Engineer: The target is the minor tail protein of an unclassified Laroyevirus, possibly a single domain of it: MIRVELEVMPAARVAEDAVSASQLFPFPPRVGDALELESTGQRLTVKTATWMIPDHGDEEIYLHVRLI

The starting minibinder is: GVRRYRLKGVLLEKYDGGSADIFFLDGNGNQFYSIRASPRATRAQIRQALDRARPAIAAENPELSDAEVQRLVDAAFAFVMAKLAEN

The predicted pose of the binder on its target:
Amino acid sequence: MIRVELEVMPAARVAEDAVSASQLFPFPPRVGDALELESTGQRLTVKTATWMIPDHGDEEIYLHVRLI
Amino acid sequence: GVRRYRLKGVLLEKYDGGSADIFFLDGNGNQFYSIRASPRATRAQIRQALDRARPAIAAENPELSDAEVQRLVDAAFAFVMAKLAEN
């Protein structure tokens, strides 16, 4: 399972702030994939996918995904 | 400030706080893979993130053998590590 931090881009919806969620995926989402947020049921598209290397050298890298 | 370094489809951006972005660009200049390194990212963590780029690099270069793709990954790693070590 891969830790994915999901961020809903503000530009996708005028009336909403960015929404962040942490979800586990069997495979890393790729740019262009459609994802459904478990918390809201929204179906969004992966705009960017970035592997994040955290400040602590013993922590696992994780994927940050921006959705539009 | 941002300092930018390029090597054959790899763009490194270094920021004043010590963090960096590593971008992999396709033939049109679009990012198909990226890595955000914190200021304290270790050599091993950077290596791991680049190894995770290998399938995407292979997909963008279907004419390359596995050995050629590995050389690109290794070259990107050497480039990134060299530029992160610079002032």
């Amino acid at each position: 399972m891969i830790r994915v931090e999901l961020e809903v881009m503000p530009a996708a919806r005028v009336a909403e702030d960015a929404v962040s969620a942490s979800q586990l995926f069997p495979f890393p989402p790729r740019v262009g994939d459609a994802l459904e947020l478990e918390s809201t049921g929204q179906r969004l598209t992966v705009k960017t996918a970035t592997w994040m290397i955290p400040d602590h050298g013993d922590e696992e890298i994780y994927l940050h995904v921006r959705l539009i | 400030g941002v300092r930018r370094y390029r090597l054959k489809g790899v763009l490194l951006e270094k920021y004043d706080g010590g963090s960096a972005d590593i971008f992999f660009l396709d033939g049109n200049g679009n990012q198909f893979y990226s890595i955000r390194a914190s200021p304290r990212a270790t050599r091993a963590q950077i290596r791991q993130a680049l190894d995770r780029a290998r399938p995407a690099i292979a997909a963008e270069n279907p004419e390359l053998s596995d050995a050629e793709v590995q050389r690109l990954v290794d070259a990107a790693f050497a480039f990134v590590m060299a530029k992160l070590a610079e002032n």

Analyst: All structures and binding changes here are computed predictions, not measurements.

Engineer: Is Gly27Glu + Ala76Tyr an improvement over the starting design?

Analyst: Yes, a large predicted improvement, and it becomes the baseline. Neither binder position, 27 in a loop or 76 in helix 2, keeps a steady hold on the target before or after. Binder Tyr33 gains packing against target Ala49, but the contacts don't readily explain so large a gain.

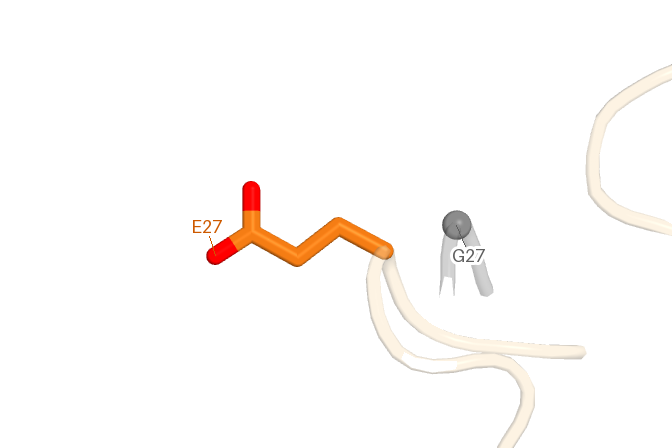
Gly27Glu, with the old side chain gray and the new one orange; target residues, blue in close-ups, are too distant to appear here. Only one of the repeated predictions is pictured each time, with dashes for its possible hydrogen bonds; the text follows the consensus of the predictions, so the two can differ.

Engineer: True or false: Arg40Lys + Ala56Ser would outperform the baseline.

Analyst: False, it is predicted to underperform. In the binder's loop, lysine rests against target Asp55 as arginine does. In helix 1, Ala56 packs against target Arg30, whereas serine only grazes it. That loosening may be the cost, though the substitutions aren't tested separately.

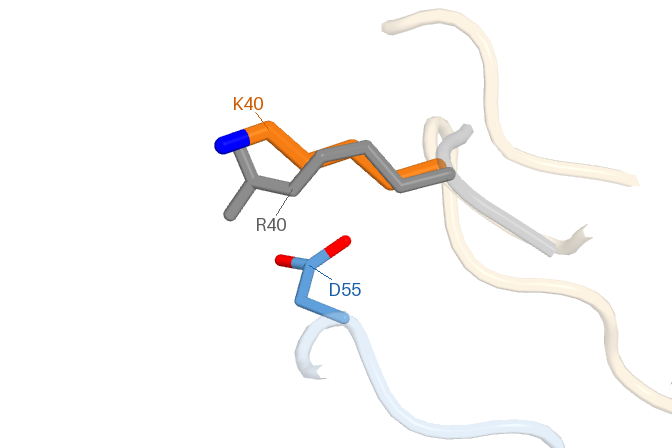
Arg40Lys beside target Asp55.

Engineer: How does Ser34Val + Arg52Val compare with the baseline?

Analyst: It probably underperforms. On binder strand 4, valine keeps the backbone hydrogen bonds to target Ala49 and Trp51 but trades serine's hydrogen bond to Thr50 for packing. Val52 in helix 1 still meets target Trp51, and binder Glu60 gains a salt bridge to target Arg30. The shorter side chain at 52 may cover the tryptophan less well.

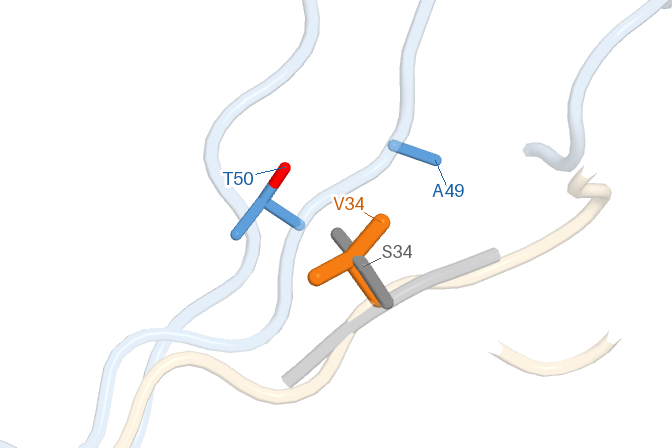
Ser34Val with target Ala49 and Thr50.

Engineer: Is Arg40Asn + Arg52Leu worth synthesizing for tighter binding?

Analyst: Likely yes: it is predicted to bind better and becomes the baseline. Binder Leu52 keeps the contact with target Trp51 and adds Ile61, while binder Tyr33 picks up target Pro29. Binder Asn40 hardly reaches target Asp55, and binder Ser38 loses its hydrogen bond to that residue's backbone. Leucine's fit on a hydrophobic patch plausibly outweighs those losses.

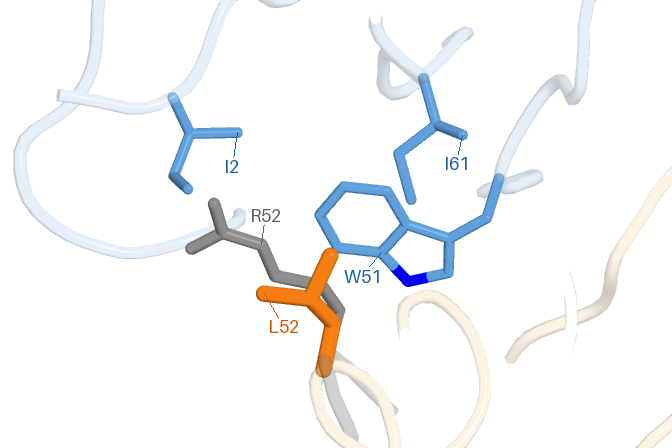
Arg52Leu among target Ile2, Trp51 and Ile61.

Engineer: Ile35Gln + Pro55Lys: better binder, worse binder, or equivalent?

Analyst: Much worse in the prediction, with no reliable bound arrangement. In the baseline, Ile35 on strand 4 lies against target Ile53, while Pro55 in helix 1 has no lasting target contact. A polar amide may suit that hydrophobic spot poorly.

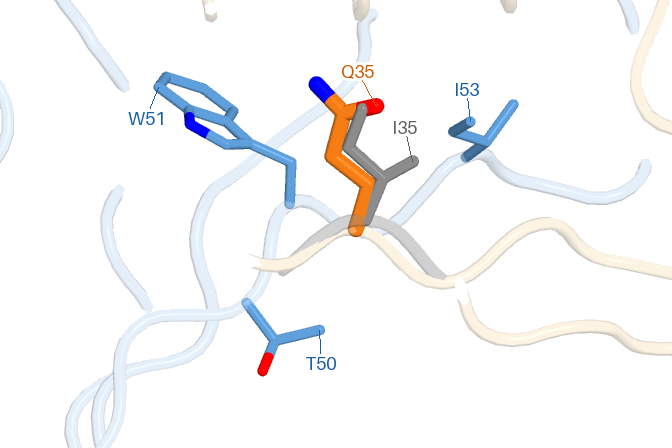
Ile35Gln with target Thr50, Trp51 and Ile53.

Engineer: Should I have concerns about Ser34Trp + Gln45Thr?

Analyst: Yes, binding is predicted to worsen sharply, and the binder can't be placed with confidence. Baseline Ser34 hydrogen-bonds to target Thr50, and Gln45 in helix 1 touches target Ile53, Gly57 and Ile61 while bonding to the Glu59 backbone. Tryptophan may crowd the paired strands, and threonine may lack glutamine's reach.

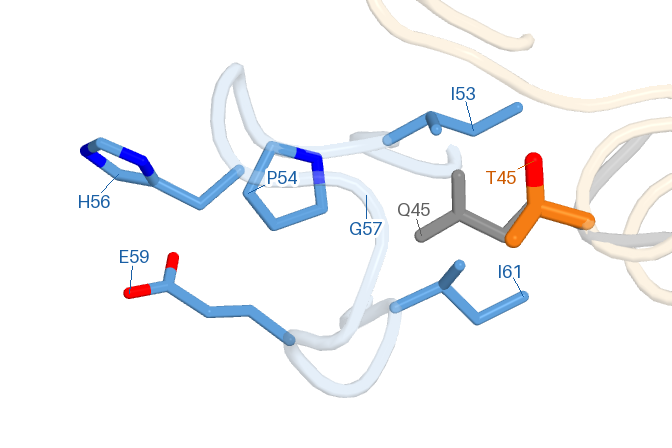
Gln45Thr overlaid on the baseline pose, near target Ile53, Gly57, Glu59 and Ile61.

Engineer: Does Ile35Arg + Ala59Leu improve on the baseline?

Analyst: No, it's a large predicted step backward, without a convincing complex. Binder Ala59 in helix 1 only brushes target Arg30, so I suspect the arginine more: it puts a charge where binder Ile35 meets the nonpolar target Ile53.

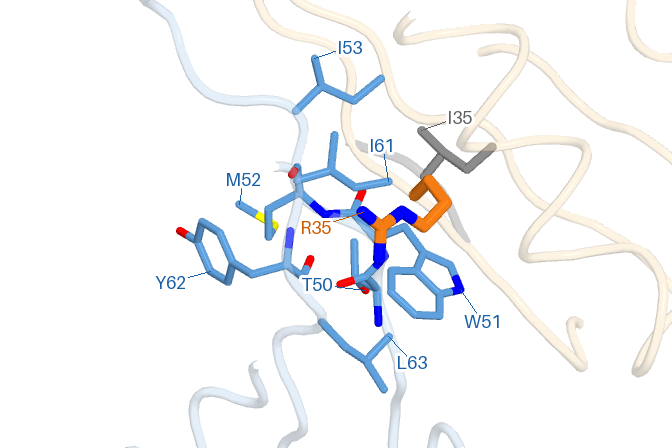
Ile35Arg overlaid on the baseline pose, near target Trp51, Ile53, Ile61 and Leu63.

Engineer: True or false: Ser34Thr + Ile46Val would beat the baseline.

Analyst: False, the two are predicted to tie, so the baseline stays. Binder Thr34 preserves the backbone pairing and packs against target Thr50 instead of hydrogen-bonding to it, suggesting that bond is dispensable. Position 46 in helix 1 skims target Ile53 either way, and binder Phe32 gains a backbone hydrogen bond with target Val31.

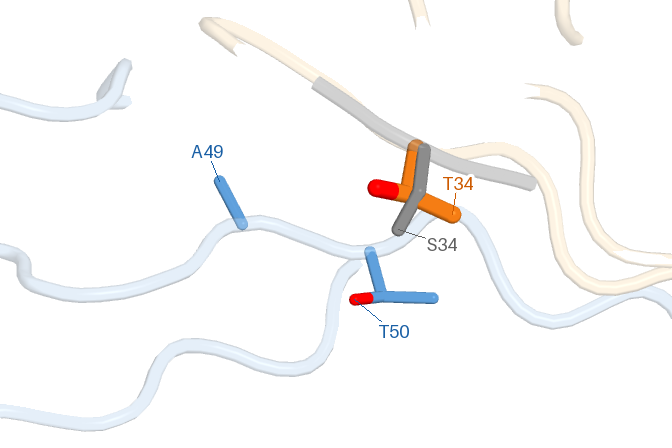
Ser34Thr with target Ala49 and Thr50.

Engineer: Evaluate Leu52Ala + Ala56Glu against the baseline.

Analyst: It is expected to underperform by a wide margin. Binder Ala52 still touches target Trp51 but loses Ile61, and binder Tyr33 loses its contacts with target Pro28, Pro29 and Arg30. Binder Glu56 forms a salt bridge with target Arg30, and binder Asn40 settles against target Asp55, but these gains apparently can't make up the loss.

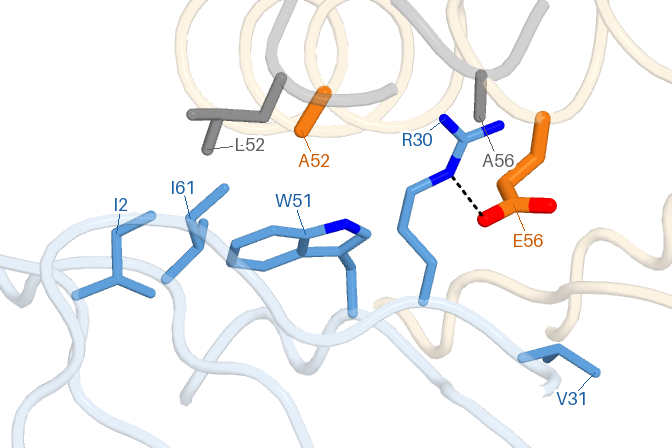
Leu52Ala + Ala56Glu with target Arg30, Trp51 and Ile61.

Engineer: Would Ala44Glu + Ala56Ser be worth making?

Analyst: No, it is predicted to bind far worse. Both sit in binder helix 1, where position 44 has no stable target contact and 56 only grazes target Arg30, before and after. The contacts don't explain the drop, though losing helix-favoring alanines might matter.

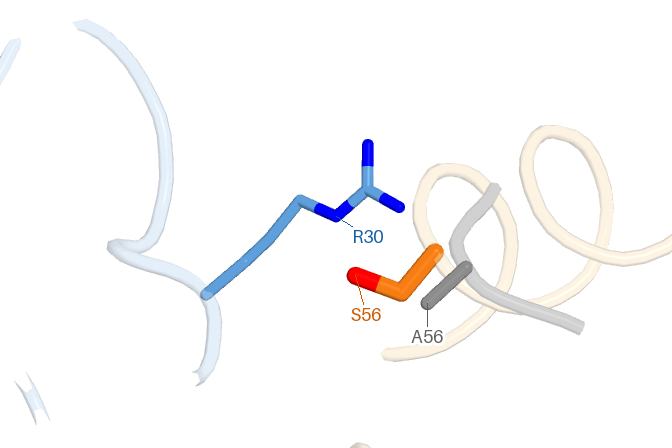
Ala56Ser beside target Arg30.

Engineer: Is Asn40Arg + Ala41Lys better, worse or equivalent?

Analyst: A better binder by prediction, and the new baseline. In the binder's loop, the restored Arg40 packs against target Asp55, while Lys41 largely gives up alanine's contact with target Ile53. Binder Ala37 now meets that isoleucine, binder Ser38 meets target Pro54, and binder Phe32 pairs with the backbone of target Val31. Positive charge near an acidic target loop may help, as may these shifts.

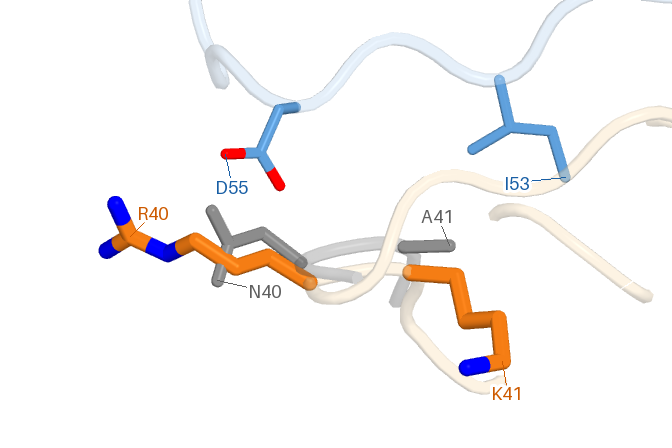
Asn40Arg + Ala41Lys with target Ile53 and Asp55.

Engineer: Is Phe32Trp + Leu52Ile anything to worry about?

Analyst: Yes, predicted binding falls steeply, and no trustworthy pose emerges. Baseline Phe32 on strand 4 lies against target Arg30, and Leu52 against target Trp51. The larger ring may not fit, or isoleucine's branching near the backbone may suit the helix and its packing less well.

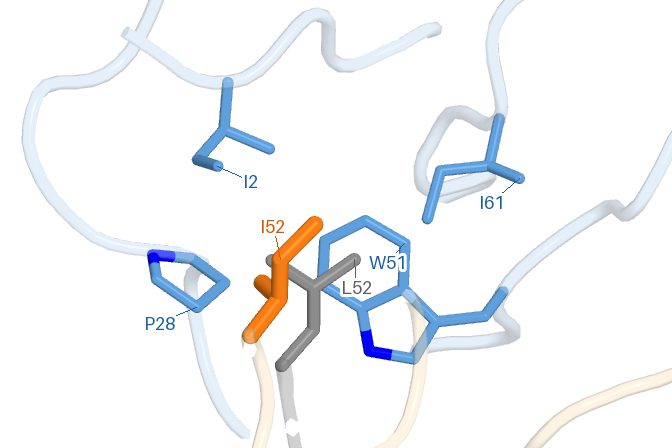
Leu52Ile among target Ile2, Pro28, Trp51 and Ile61.

Engineer: Is Ala37His + Ala49Glu an improvement?

Analyst: No, it's a big step backward in the model, leaving the binder's placement uncertain. Binder Ala37 on strand 4 packs against target Ile53, and binder Ala49 in helix 1 lightly touches target Ile53 and Ile61. Bulk or charge may be hard to accommodate beside those hydrophobic residues.

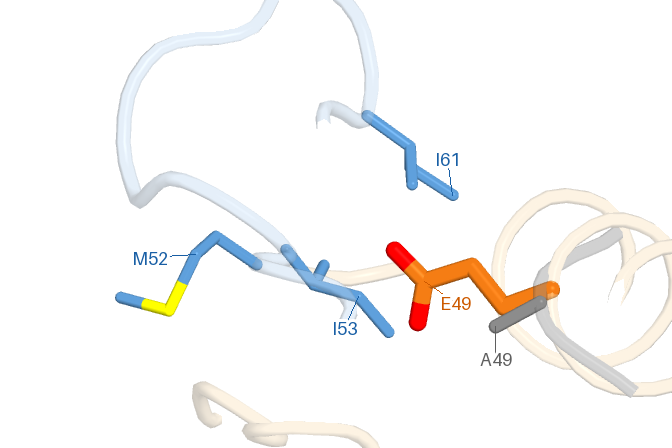
Ala49Glu overlaid on the baseline pose, near target Met52, Ile53 and Ile61.

Engineer: True or false: Ser34Ala + Ser38Ala would outperform the baseline.

Analyst: False, it is predicted to fall far short, with no dependable complex. Baseline Ser38, in the loop, hydrogen-bonds to the target backbone from Ile53 through Asp55 and to the Asp55 side chain. Both alanines lack a hydroxyl, but since binder Ser34's bond to target Thr50 looks dispensable, position 38 is the likelier cause.

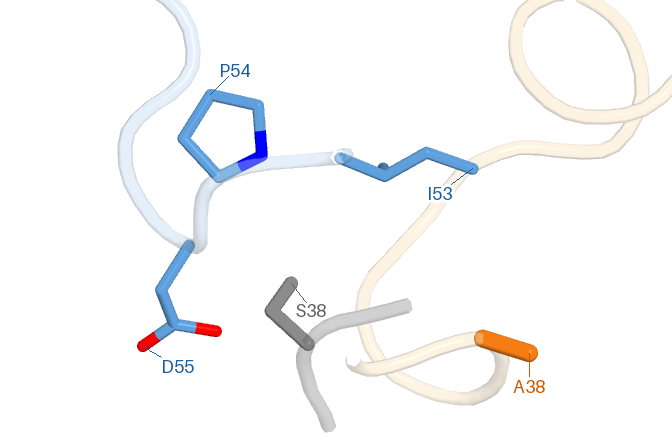
Ser38Ala overlaid on the baseline pose, near target Ile53, Pro54 and Asp55.

Engineer: How does Gln45Asp + Leu52Met affect the binder?

Analyst: It probably underperforms the baseline by a lot. Binder Asp45 still contacts target Ile53, and Met52 keeps target Trp51 while adding Ile2, so the modelled contacts offer no clear reason. A carboxylate may be costly against a hydrophobic residue near an acidic loop.

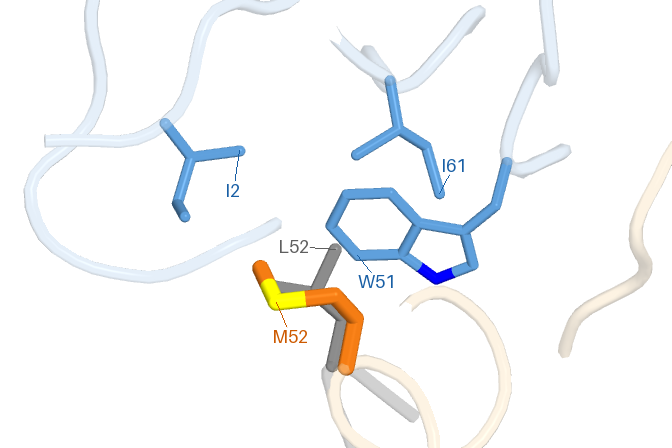
Leu52Met with target Ile2, Trp51 and Ile61.

Engineer: Is Tyr33Phe + Ile35Phe worth synthesizing?

Analyst: No, expected binding is much weaker, and the pose is unresolved. Binder Tyr33 on strand 4 hydrogen-bonds to the backbone of target Pro28 and Pro29, which phenylalanine's side chain cannot do. A ring at binder position 35 may also fit poorly against target Ile53.

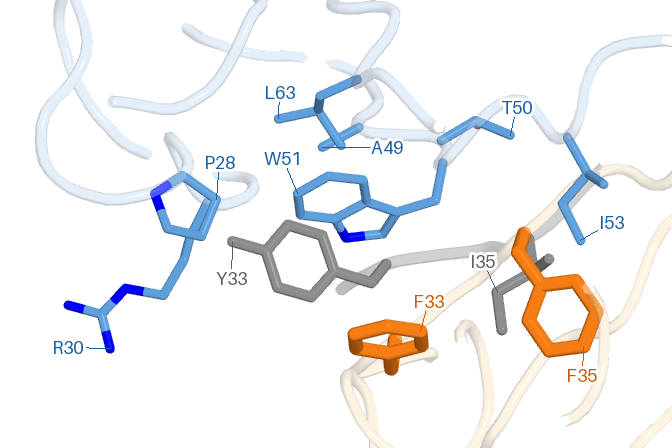
Tyr33Phe + Ile35Phe with target Pro28, Arg30, Trp51, Ile53 and Leu63.

Engineer: Ile35Leu + Glu60Lys: better, worse or equivalent?

Analyst: A far worse binder, as modelled, with no credible docking. Leucine keeps binder position 35 hydrophobic but changes the shape offered to target Ile53. In helix 1, Lys60 replaces the salt-bridge partner of target Arg30 with a like charge. Either could be responsible.

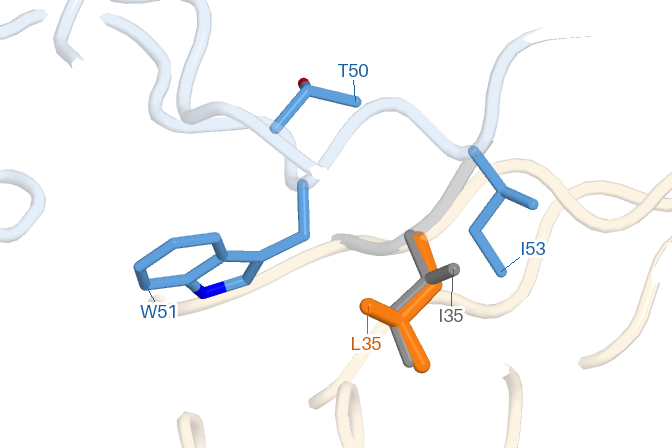
Ile35Leu overlaid on the baseline pose, near target Thr50, Trp51 and Ile53.

Engineer: Should Arg40Asp + Ala59Glu concern me?

Analyst: No, predicted binding is about the same, and the baseline stays. Binder Asp40 brings a like charge close to target Asp55, while binder Glu59 turns a glancing contact with target Arg30 into a salt bridge. The effects may cancel, or both may be small.

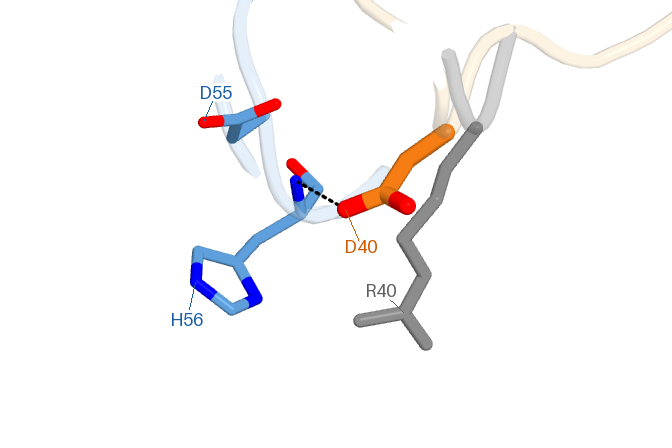
Arg40Asp beside target Asp55 and His56.

Engineer: Does Gln31Val + Tyr33His improve on the baseline?

Analyst: No, it's a major predicted setback, with no well-defined complex. Binder Gln31, in a loop, scarcely meets target Val31, whereas Tyr33 nestles against target Pro29, Arg30, Ala49, Trp51 and Leu63. The smaller, more polar histidine probably can't reproduce that packing or tyrosine's hydrogen bonds.

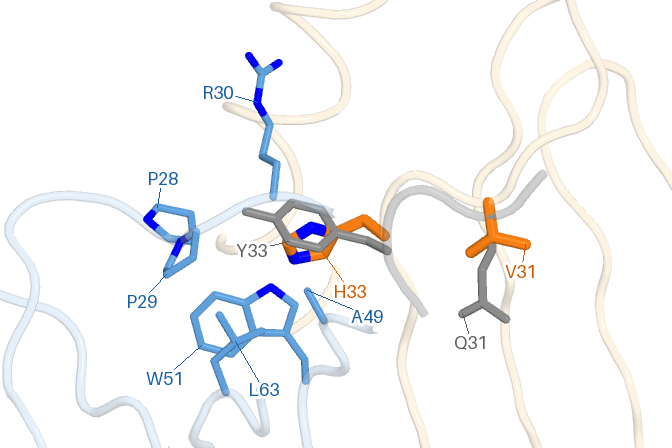
Gln31Val + Tyr33His with target Pro28, Pro29, Arg30, Trp51 and Leu63.

Engineer: Which design comes out best overall?

Analyst: The one carrying Gly27Glu + Ala41Lys + Arg52Leu + Ala76Tyr, with position 40 back at arginine. It is predicted to bind far better than the start, with a confidently modelled interface: GVRRYRLKGVLLEKYDGGSADIFFLDENGNQFYSIRASPRKTRAQIRQALDLARPAIAAENPELSDAEVQRLVDAYFAFVMAKLAEN

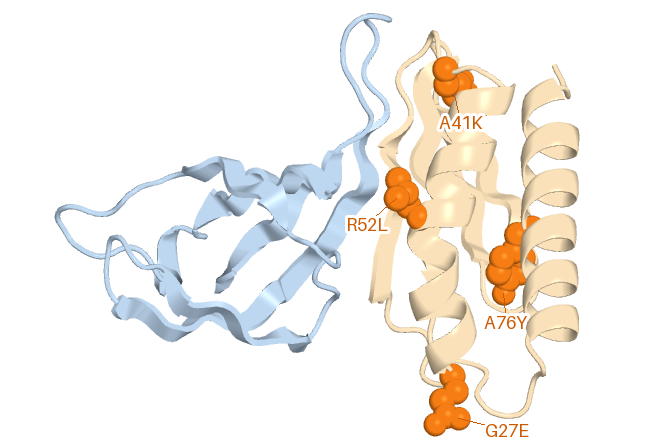
The final complex, with the target pale blue, the binder pale orange and side chains that differ from the start as orange spheres.

Engineer: What does this target want from a binder?

Analyst: The predictions favor a binder strand and adjoining loop, residues 32 to 38, that pair with the backbone of target Val31, Ala49, Trp51 and Ile53. Along that stretch, they favor Tyr33 for its ring and hydroxyl, a small serine or threonine at 34, Ile35 against target Ile53, and Ser38 bonding to the target loop around Asp55. From binder helix 1, they favor Leu52 on target Trp51 and a neutral Gln45 on target Ile53, with Glu60 bridging to target Arg30. Positive charge at binder positions 40 and 41 may help, though 40 seems tolerant.

They disfavor variants that replace binder Tyr33, Ile35, Ser38, Leu52 or Ala56, or that add bulk or charge at the alanines at 37 and 49, and a new salt bridge doesn't guarantee a gain. Because every variant carries paired substitutions, these preferences for individual positions remain inferences.